# An antibody Fv against a Fusobacterium FecR C-terminal domain-containing protein

The target was a FecR C-terminal domain-containing protein from Fusobacterium, possibly a single domain of it.

Target sequence: MKRFTLTIFLILNTLIFSSALNRDIDIIDMPLHEVLAVLSKETGKNLICSKEAKDIVIDTYFNKGEDVNSVLQFLAETYDLSLKKENNTTIFIK

Starting Fv, numbered sequentially along each chain: VH: QVQLVQSGAEVKKPGASVKVSCKASGYTFTDYNMNWVRQAPGQGLEWIGVILPAKGRTWLDQKFKDRVTITVDKSTSTAYMELSSLRSEDTAVYYCARRTDTGVAFAYWGQGTLVTVSS VL: EIVLTQSPATLSLSPGERATLSCRASESASFFGSPSMNWFQQKPGQPPKLLIHATSNLASGVPSRFSGSGSGTDFTLTISSLEPEDFAVYFCQQKWFYTYTFGGGTKVEIK

In silico complex, binder last:
Amino acid sequence: MKRFTLTIFLILNTLIFSSALNRDIDIIDMPLHEVLAVLSKETGKNLICSKEAKDIVIDTYFNKGEDVNSVLQFLAETYDLSLKKENNTTIFIK
Amino acid sequence: QVQLVQSGAEVKKPGASVKVSCKASGYTFTDYNMNWVRQAPGQGLEWIGVILPAKGRTWLDQKFKDRVTITVDKSTSTAYMELSSLRSEDTAVYYCARRTDTGVAFAYWGQGTLVTVSS
Amino acid sequence: EIVLTQSPATLSLSPGERATLSCRASESASFFGSPSMNWFQQKPGQPPKLLIHATSNLASGVPSRFSGSGSGTDFTLTISSLEPEDFAVYFCQQKWFYTYTFGGGTKVEIK
């Protein structure tokens, strides 16, 4: 997948290279704020949540290569949360 | 009222296998993961592993990876833990446990199953 | 892997005294921001009973004489005034990713 990312960068100079997950991520009985810390580290995005959402227990699985924005949207939809984007920050709001 | 009811005590010889059951009631079985924990006599608690009942996926402590199999039967809301190649050190009470409704701590425990391994 | 070390191993006290139980994690779960600890009480022949979750929150039905505190690697369970039913073994527990780790336990026994 690094080869694919590099190829896109070299051919399509204006494209931001892939925002896909670099590994499988297993989330087993984790509070949302901890899940967002893991995803922040994996993606370089600043992911935070409202106080009301922080302790929602998440149980899910993401595969290597899944689109990061799709992962965030899946979490929001599955746990009935809204997303608010401000610059490089995405806020999960209950 | 969440209840976890385990199978009865077992006496086994070294080298044998044991399969402990944990029947869940009072909640939707597939909504919560099931954990297994053991406690040797006079000793502390040791987490064995977890199963995600909806998909049958398991994660085990490294100590147990080669000897433990955790399964579920969704139709009876029952989890199973099988430990093979038993040794005297495996003598313990084996518990199933489920997290709280809103957090990660184990609020619900089975009554325990004593497994005795003796020659 | 996180190792939880509880101290003391045994605490010999009389009813009415204050009990202070320590649990130390081998590393901080500060990656998650606010690391937390769970505490359990266990009496002979019984499964563990949840007392404290998320470091300081009392489980349902647990008397207010129990309290939890701590951060980083150092966590404490306090029983402000021991009652006869409090003489038991106490375990700390922490979750790290998909795994759970328990401390070795502190036995609170009658002097």
């Amino acid at each position: 997948m690094k080869r694919f990312t590099l190829t896109i960068f070299l051919i399509l100079n204006t494209l931001i290279f892939s925002s896909a997950l670099n590994r499988d991520i297993d989330i087993i009985d984790m509070p949302l704020h901890e899940v967002l810390a893991v995803l922040s580290k994996e993606t370089g995005k600043n992911l935070i949540c409202s106080k009301e959402a922080k302790d929602i227990v998440i149980d899910t699985y993401f595969n290597k290569g899944e689109d990061v924005n799709s992962v965030l949207q899946f979490l929001a939809e599955t746990y009935d949360l809204s997303l608010k984007k401000e610059n490089n920050t995405t806020i999960f709001i209950k | 009222q969440v209840q976890l009811v385990q199978s009865g005590a077992e006496v086994k010889k070294p080298g044998a296998s044991v399969k402990v059951s944990c029947k869940a009631s009072g909640y939707t079985f597939t909504d919560y993961n099931m954990n297994w924990v053991r406690q040797a006599p006079g000793q502390g608690l040791e987490w064995i592993g977890v199963i995600l009942p909806a998909k049958g996926r398991t994660w085990l402590d490294q100590k147990f990876k080669d000897r433990v199999t955790i399964t579920v039967d969704k139709s009876t809301s029952t989890a199973y833990m099988e430990l093979s190649s038993l040794r005297s050190e495996d003598t313990a009470v084996y518990y199933c446990a489920r997290r709280t409704d809103t957090g990660v701590a184990f609020a619900y425990w089975g009554q325990g199953t004593l497994v005795t391994v003796s020659s | 892997e996180i190792v939880l070390t509880q101290s003391p191993a045994t605490l010999s006290l009389s009813p009415g005294e204050r009990a202070t139980l320590s649990c130390r994690a081998s590393e901080s779960a500060s990656f998650f921001g606010s690391p937390s600890m769970n505490w359990f009480q266990q009496k002979p022949g019984q499964p563990p009973k949840l007392l404290i979750h998320a470091t300081s929150n009392l489980a349902s039905g647990v008397p207010s004489r129990f309290s939890g505190s701590g951060s980083g690697t150092d966590f404490t369970l306090t029983i402000s005034s021991l009652e006869p039913e409090d003489f038991a073994v106490y375990f700390c527990q922490q979750k790290w990713f998909y795994t759970y780790t328990f401390g070795g336990g502190t036995k609170v026994e009658i002097k």

All structures were predicted and every binding outcome was inferred from them, with nothing measured.

## The basic side chains at the interface

Trial 1, light K95H, was predicted to destabilize the complex severely relative to the starting design, which served as the template. Light Lys95, in CDR-L3, had hydrogen-bonded to the backbone of target Ile28 and Asp29 and rested against Asp29. The histidine variant could not be placed reliably on the target. Histidine is shorter and mostly neutral, so it probably could not replace an amine reaching to the backbone carbonyls.

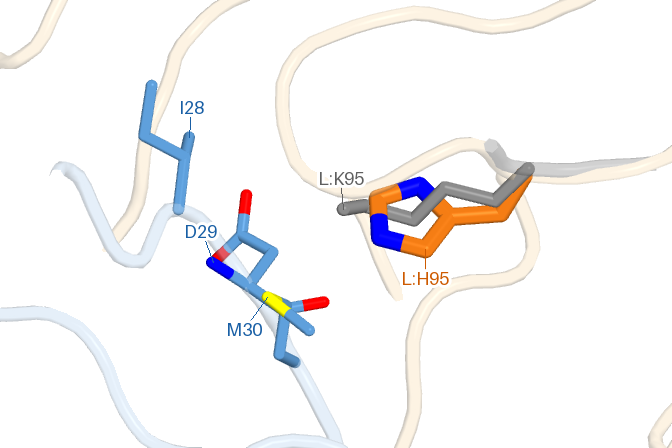
Light K95H overlaid on the template's pose near target Ile28, Asp29 and Met30, with the old side chain gray, the new one orange and target residues blue. These views use one predicted model apiece and draw its polar contacts as dashes; the description keeps to bonds found in a majority of the models.

In trial 2, heavy R57Y, predicted affinity fell sharply. Heavy Arg57, in CDR-H2, had formed a salt bridge with target Asp26, whereas the tyrosine variant had no dependable binding mode. Losing a positive charge beside an acidic strand was a plausible cause.

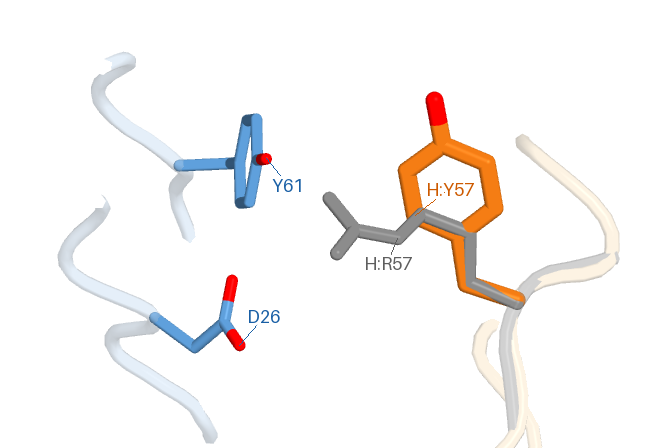
Heavy R57Y overlaid on the template's pose near target Asp26 and Tyr61.

Heavy R99K, trial 3, was far inferior by the score. From CDR-H3, heavy Arg99 had lain against target Asp29 and Val57 and made a salt bridge with Asp29. Lysine kept the charge, yet the complex could not be modelled with confidence. This suggested that arginine's reach and flat guanidinium group, which can engage both carboxylate oxygens, also mattered.

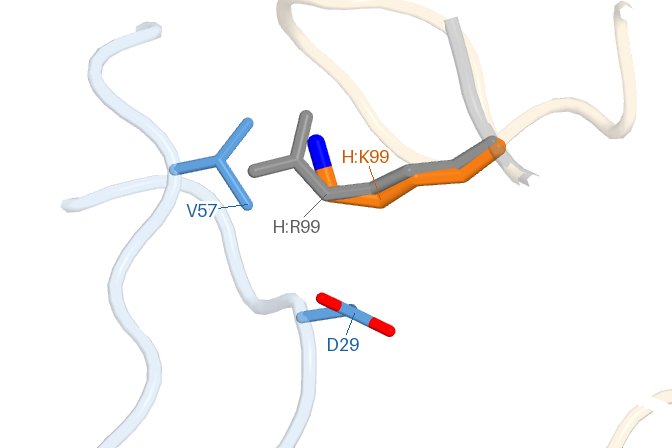
Heavy R99K overlaid on the template's pose near target Asp29 and Val57.

## Around the target's Ile28–Asp29 loop

Trial 4 introduced heavy T102I, and predicted affinity fell. Heavy Thr102, in CDR-H3, had only grazed target Asp55 and Val57, and the variant's placement was uncertain. A larger, nonpolar group may have suited the nearby aspartate poorly, but such faint contacts explained little.

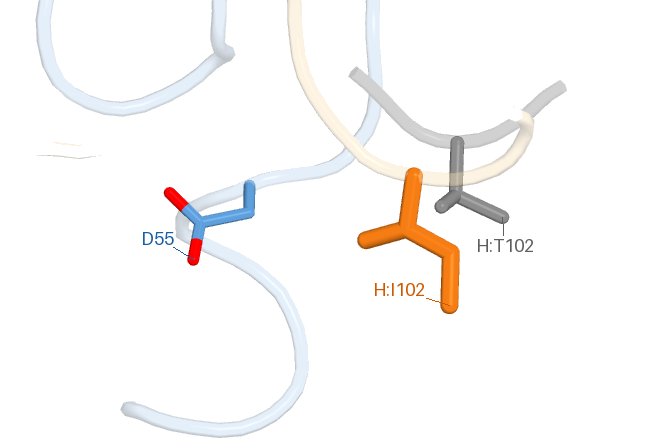
Heavy T102I near target Asp55.

Light Y100F, in trial 5, was predicted to destabilize the complex. Light Tyr100, in CDR-L3, had made marginal contact with target Asp29, and removing its hydroxyl left no trustworthy pose. The hydroxyl may have supported the polar surroundings of Asp29, though the contacts did not establish this.

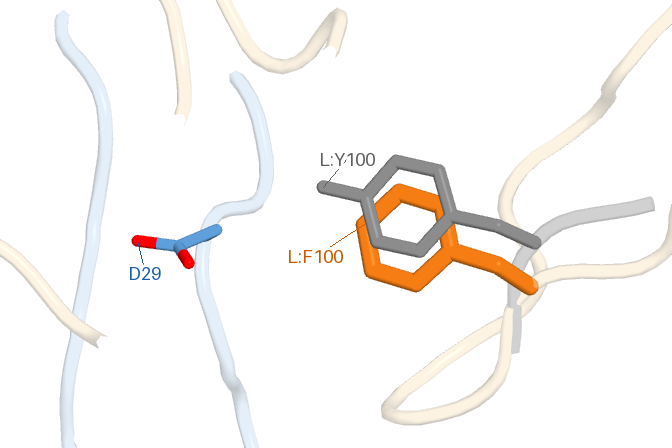
Light Y100F near target Asp29.

With heavy L52F in trial 6, predicted affinity dropped steeply. Heavy Leu52, in CDR-H2, had nestled against target Ile28, but the phenylalanine variant found no convincing position on the target. Both side chains are hydrophobic, so the ring's bulk and rigidity were the likelier problem.

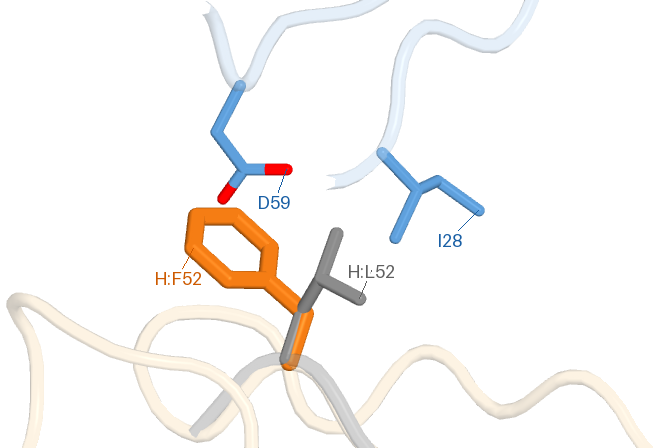
Heavy L52F overlaid on the template's pose near target Ile28 and Asp59.

Trial 7, heavy R99L, was predicted to destabilize the complex greatly. Leucine offered a nonpolar surface for target Val57, but nothing to replace the salt bridge from heavy Arg99 to target Asp29. No reliable pose emerged.

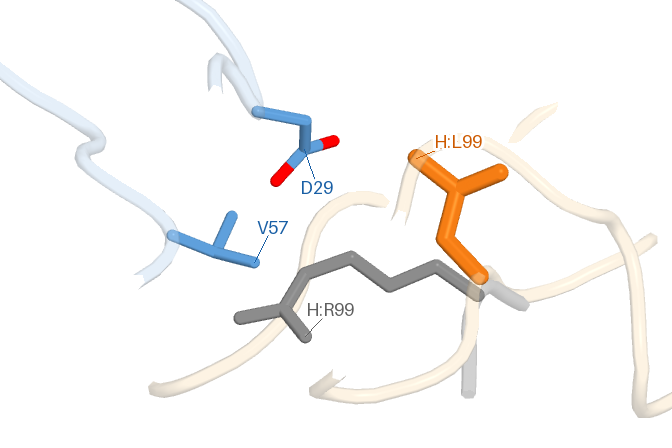
Heavy R99L overlaid on the template's pose near target Asp29 and Val57.

In trial 8, heavy R99Q proved much inferior by the score. Glutamine can donate hydrogen bonds, but it is neutral and shorter than the arginine that had met target Asp29 and Val57, and its pose was also unresolved. Together, the three substitutions implied that this site needed both arginine's charge and its shape.

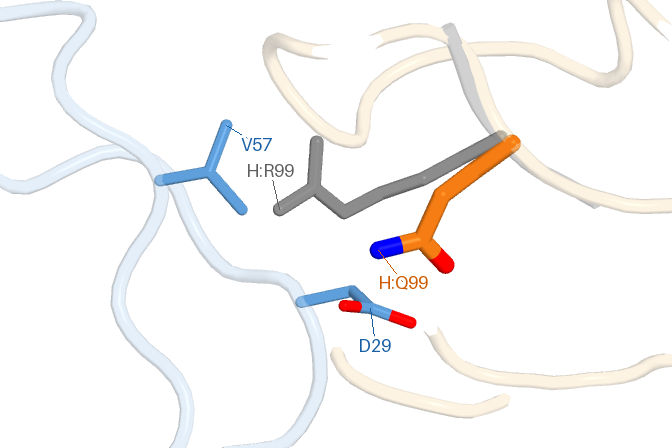
Heavy R99Q overlaid on the template's pose near target Asp29 and Val57.

## The light-chain loops

Trial 9 made the substitution light F32R, and predicted affinity rose. Light Phe32, in CDR-L1, had leaned on Glu34 in the target's helix, whereas the arginine hydrogen-bonded to the backbone of target Leu47. Elsewhere, light Phe97 gained contact with target Met30 and Glu34, including a backbone hydrogen bond to Glu34, while heavy Trp59 lost touch with target Asp26. The gain therefore probably reflected a resettling of the interface as well as the long, polar side chain's own bond. This variant became the template.

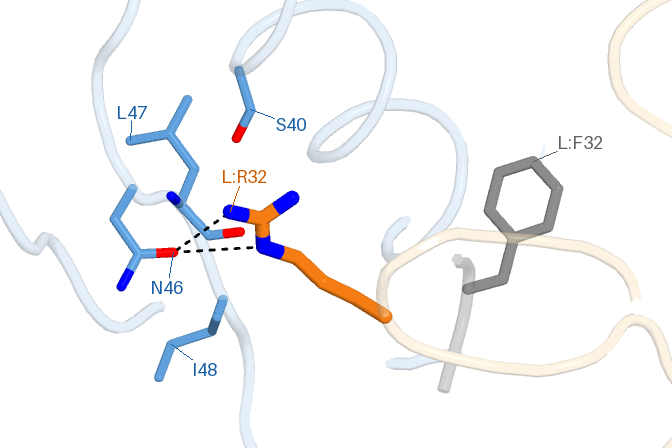
Light F32R near target Ser40, Asn46, Leu47 and Ile48, with the previous binder overlaid on the new pose.

Light S36D, trial 10, left predicted affinity essentially unchanged. Light Ser36, in CDR-L1, had no consistent target contact. The aspartate brought a like charge close to target Asp55, and heavy Val104 lost its contact with target Pro31. Both changes looked unfavorable, so the contacts did not explain the even result. The template was retained.

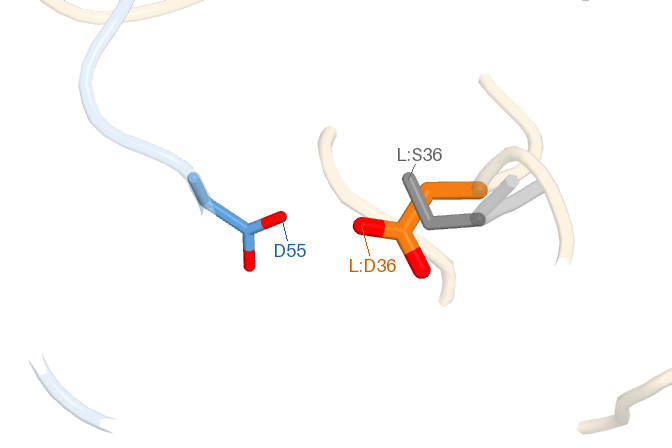
Light S36D near target Asp55.

Trial 11, light W96D, was predicted to destabilize the complex severely. Light Trp96, in CDR-L3, had merely brushed target Glu34, yet the variant could not be positioned with confidence. The aspartate may have repelled Glu34, or losing the large ring may have unsettled the loop carrying light Lys95, Phe97 and Tyr98.

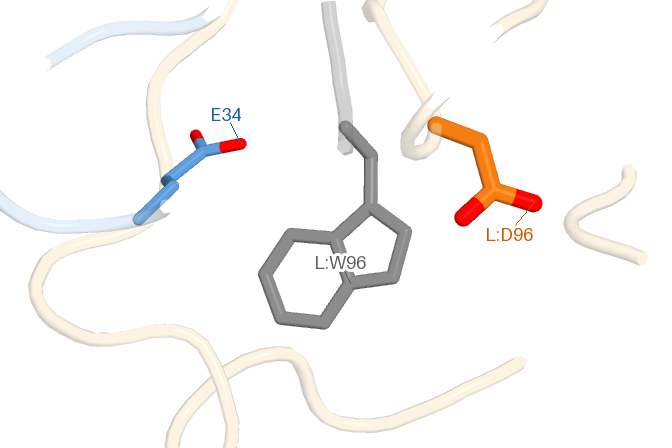
Light W96D near target Glu34.

In trial 12, light Y98H was inferior by the score. Light Tyr98, in CDR-L3, had hydrogen-bonded to the backbone of target Asp26 and covered Asp26, Ile28 and Met30. Histidine kept all of this except the Met30 contact, but neighboring light Phe97 also lost its interactions with target Met30 and Glu34. The larger ring seemed to help seat the whole loop against the target.

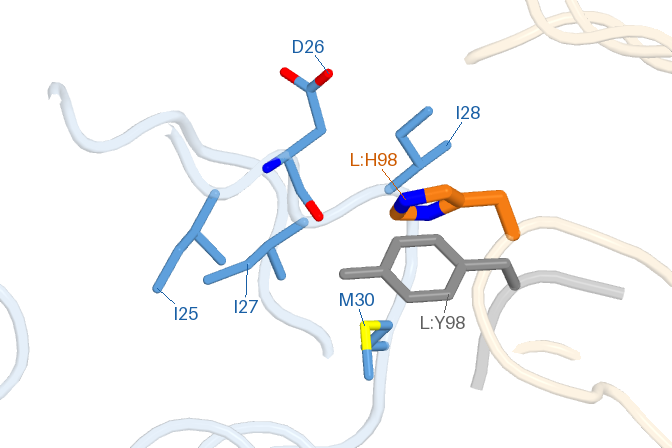
Light Y98H near target Ile25, Asp26, Ile27, Ile28 and Met30.

## The heavy chain's CDR-H1 and CDR-H2

Trial 13 introduced heavy L52Y, and predicted affinity fell a long way. Leucine's contact with target Ile28 gave way to an uncertain pose, as it had with phenylalanine. The added hydroxyl did not compensate, consistent with a site ill suited to aromatic rings.

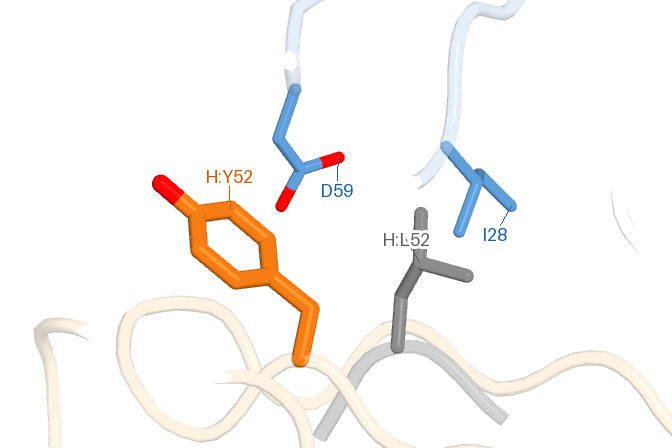
Heavy L52Y near target Ile28 and Asp59.

Heavy N33H, in trial 14, was predicted to destabilize the complex. Heavy Asn33, in CDR-H1, had touched target Asp29 and hydrogen-bonded to both it and target Asp59. The histidine variant had no dependable pose, perhaps because its ring could not fit between the two carboxylates as the compact amide had.

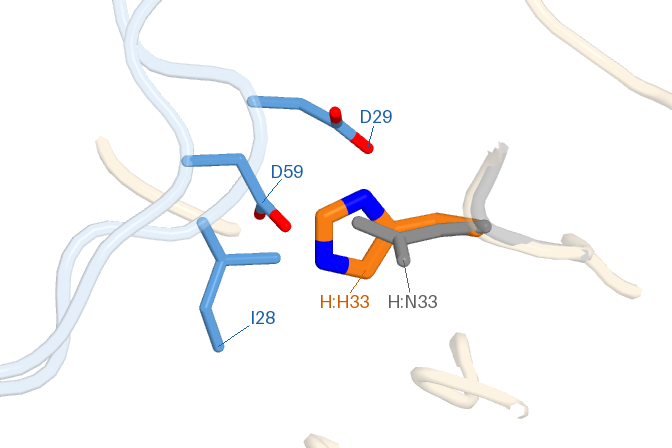
Heavy N33H overlaid on the template's pose near target Ile28, Asp29 and Asp59.

With heavy L52K in trial 15, predicted affinity rose sharply. Lysine preserved leucine's contact with target Ile28, while adding salt bridges to target Asp26 and Asp59 and hydrogen bonds to the backbone of target Ile27 and Thr60. Heavy Val50 also came into contact with Ile28. A slender, flexible chain apparently fitted where rings had not, delivering its positive charge between two acidic side chains. The substitution was carried forward.

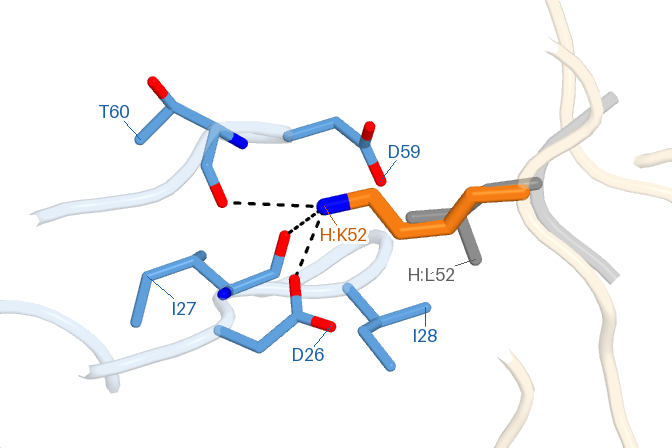
Heavy L52K near target Asp26, Ile27, Ile28, Asp59 and Thr60.

## The interface as a whole

The best design combined light F32R + heavy L52K. It was far superior to the starting design by the score, although its predicted interface was only moderately confident.

Final Fv: VH: QVQLVQSGAEVKKPGASVKVSCKASGYTFTDYNMNWVRQAPGQGLEWIGVIKPAKGRTWLDQKFKDRVTITVDKSTSTAYMELSSLRSEDTAVYYCARRTDTGVAFAYWGQGTLVTVSS VL: EIVLTQSPATLSLSPGERATLSCRASESASFRGSPSMNWFQQKPGQPPKLLIHATSNLASGVPSRFSGSGSGTDFTLTISSLEPEDFAVYFCQQKWFYTYTFGGGTKVEIK

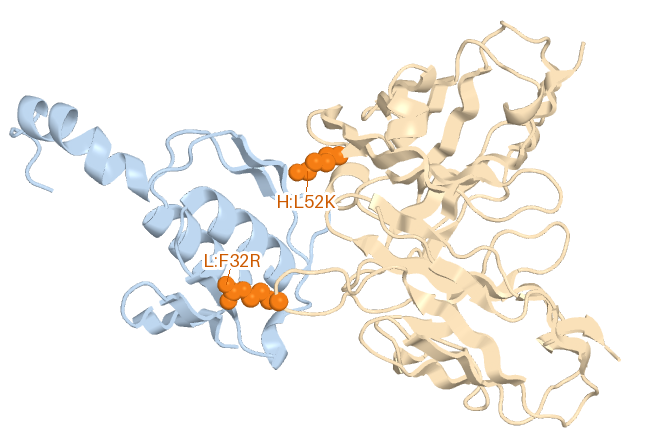
The final complex, with the target pale blue, the binder pale orange and the substituted side chains, light Arg32 and heavy Lys52, as orange spheres.

The predictions favored precisely placed positive charges and hydrogen-bond donors around target Asp26, Asp29 and Asp59. That meant arginine at heavy 99, lysine at heavy 52 and light 95, and a compact asparagine at heavy 33. Arginine was also preferred to tyrosine at heavy 57, though in the final model it lay against target Tyr61 and no longer bridged to Asp26.

Nonpolar and aromatic side chains completed the modelled interface. Heavy Val50, heavy Trp59 and light Tyr98 surrounded target Ile28, while heavy Val104 met target Pro31 and Val57. Light Phe97 covered target Met30, Glu34 and Val38. Light 32 favored a long polar donor, with its arginine finally hydrogen-bonding to target Asn46.

The predictions argued against aromatic rings at heavy 52, lysine or neutral replacements at heavy 99, and histidine at heavy 33, light 95 or light 98. They also favored keeping heavy Thr102, light Trp96 and light Tyr100, where substitutions lowered predicted affinity even though the original residues scarcely reached the target.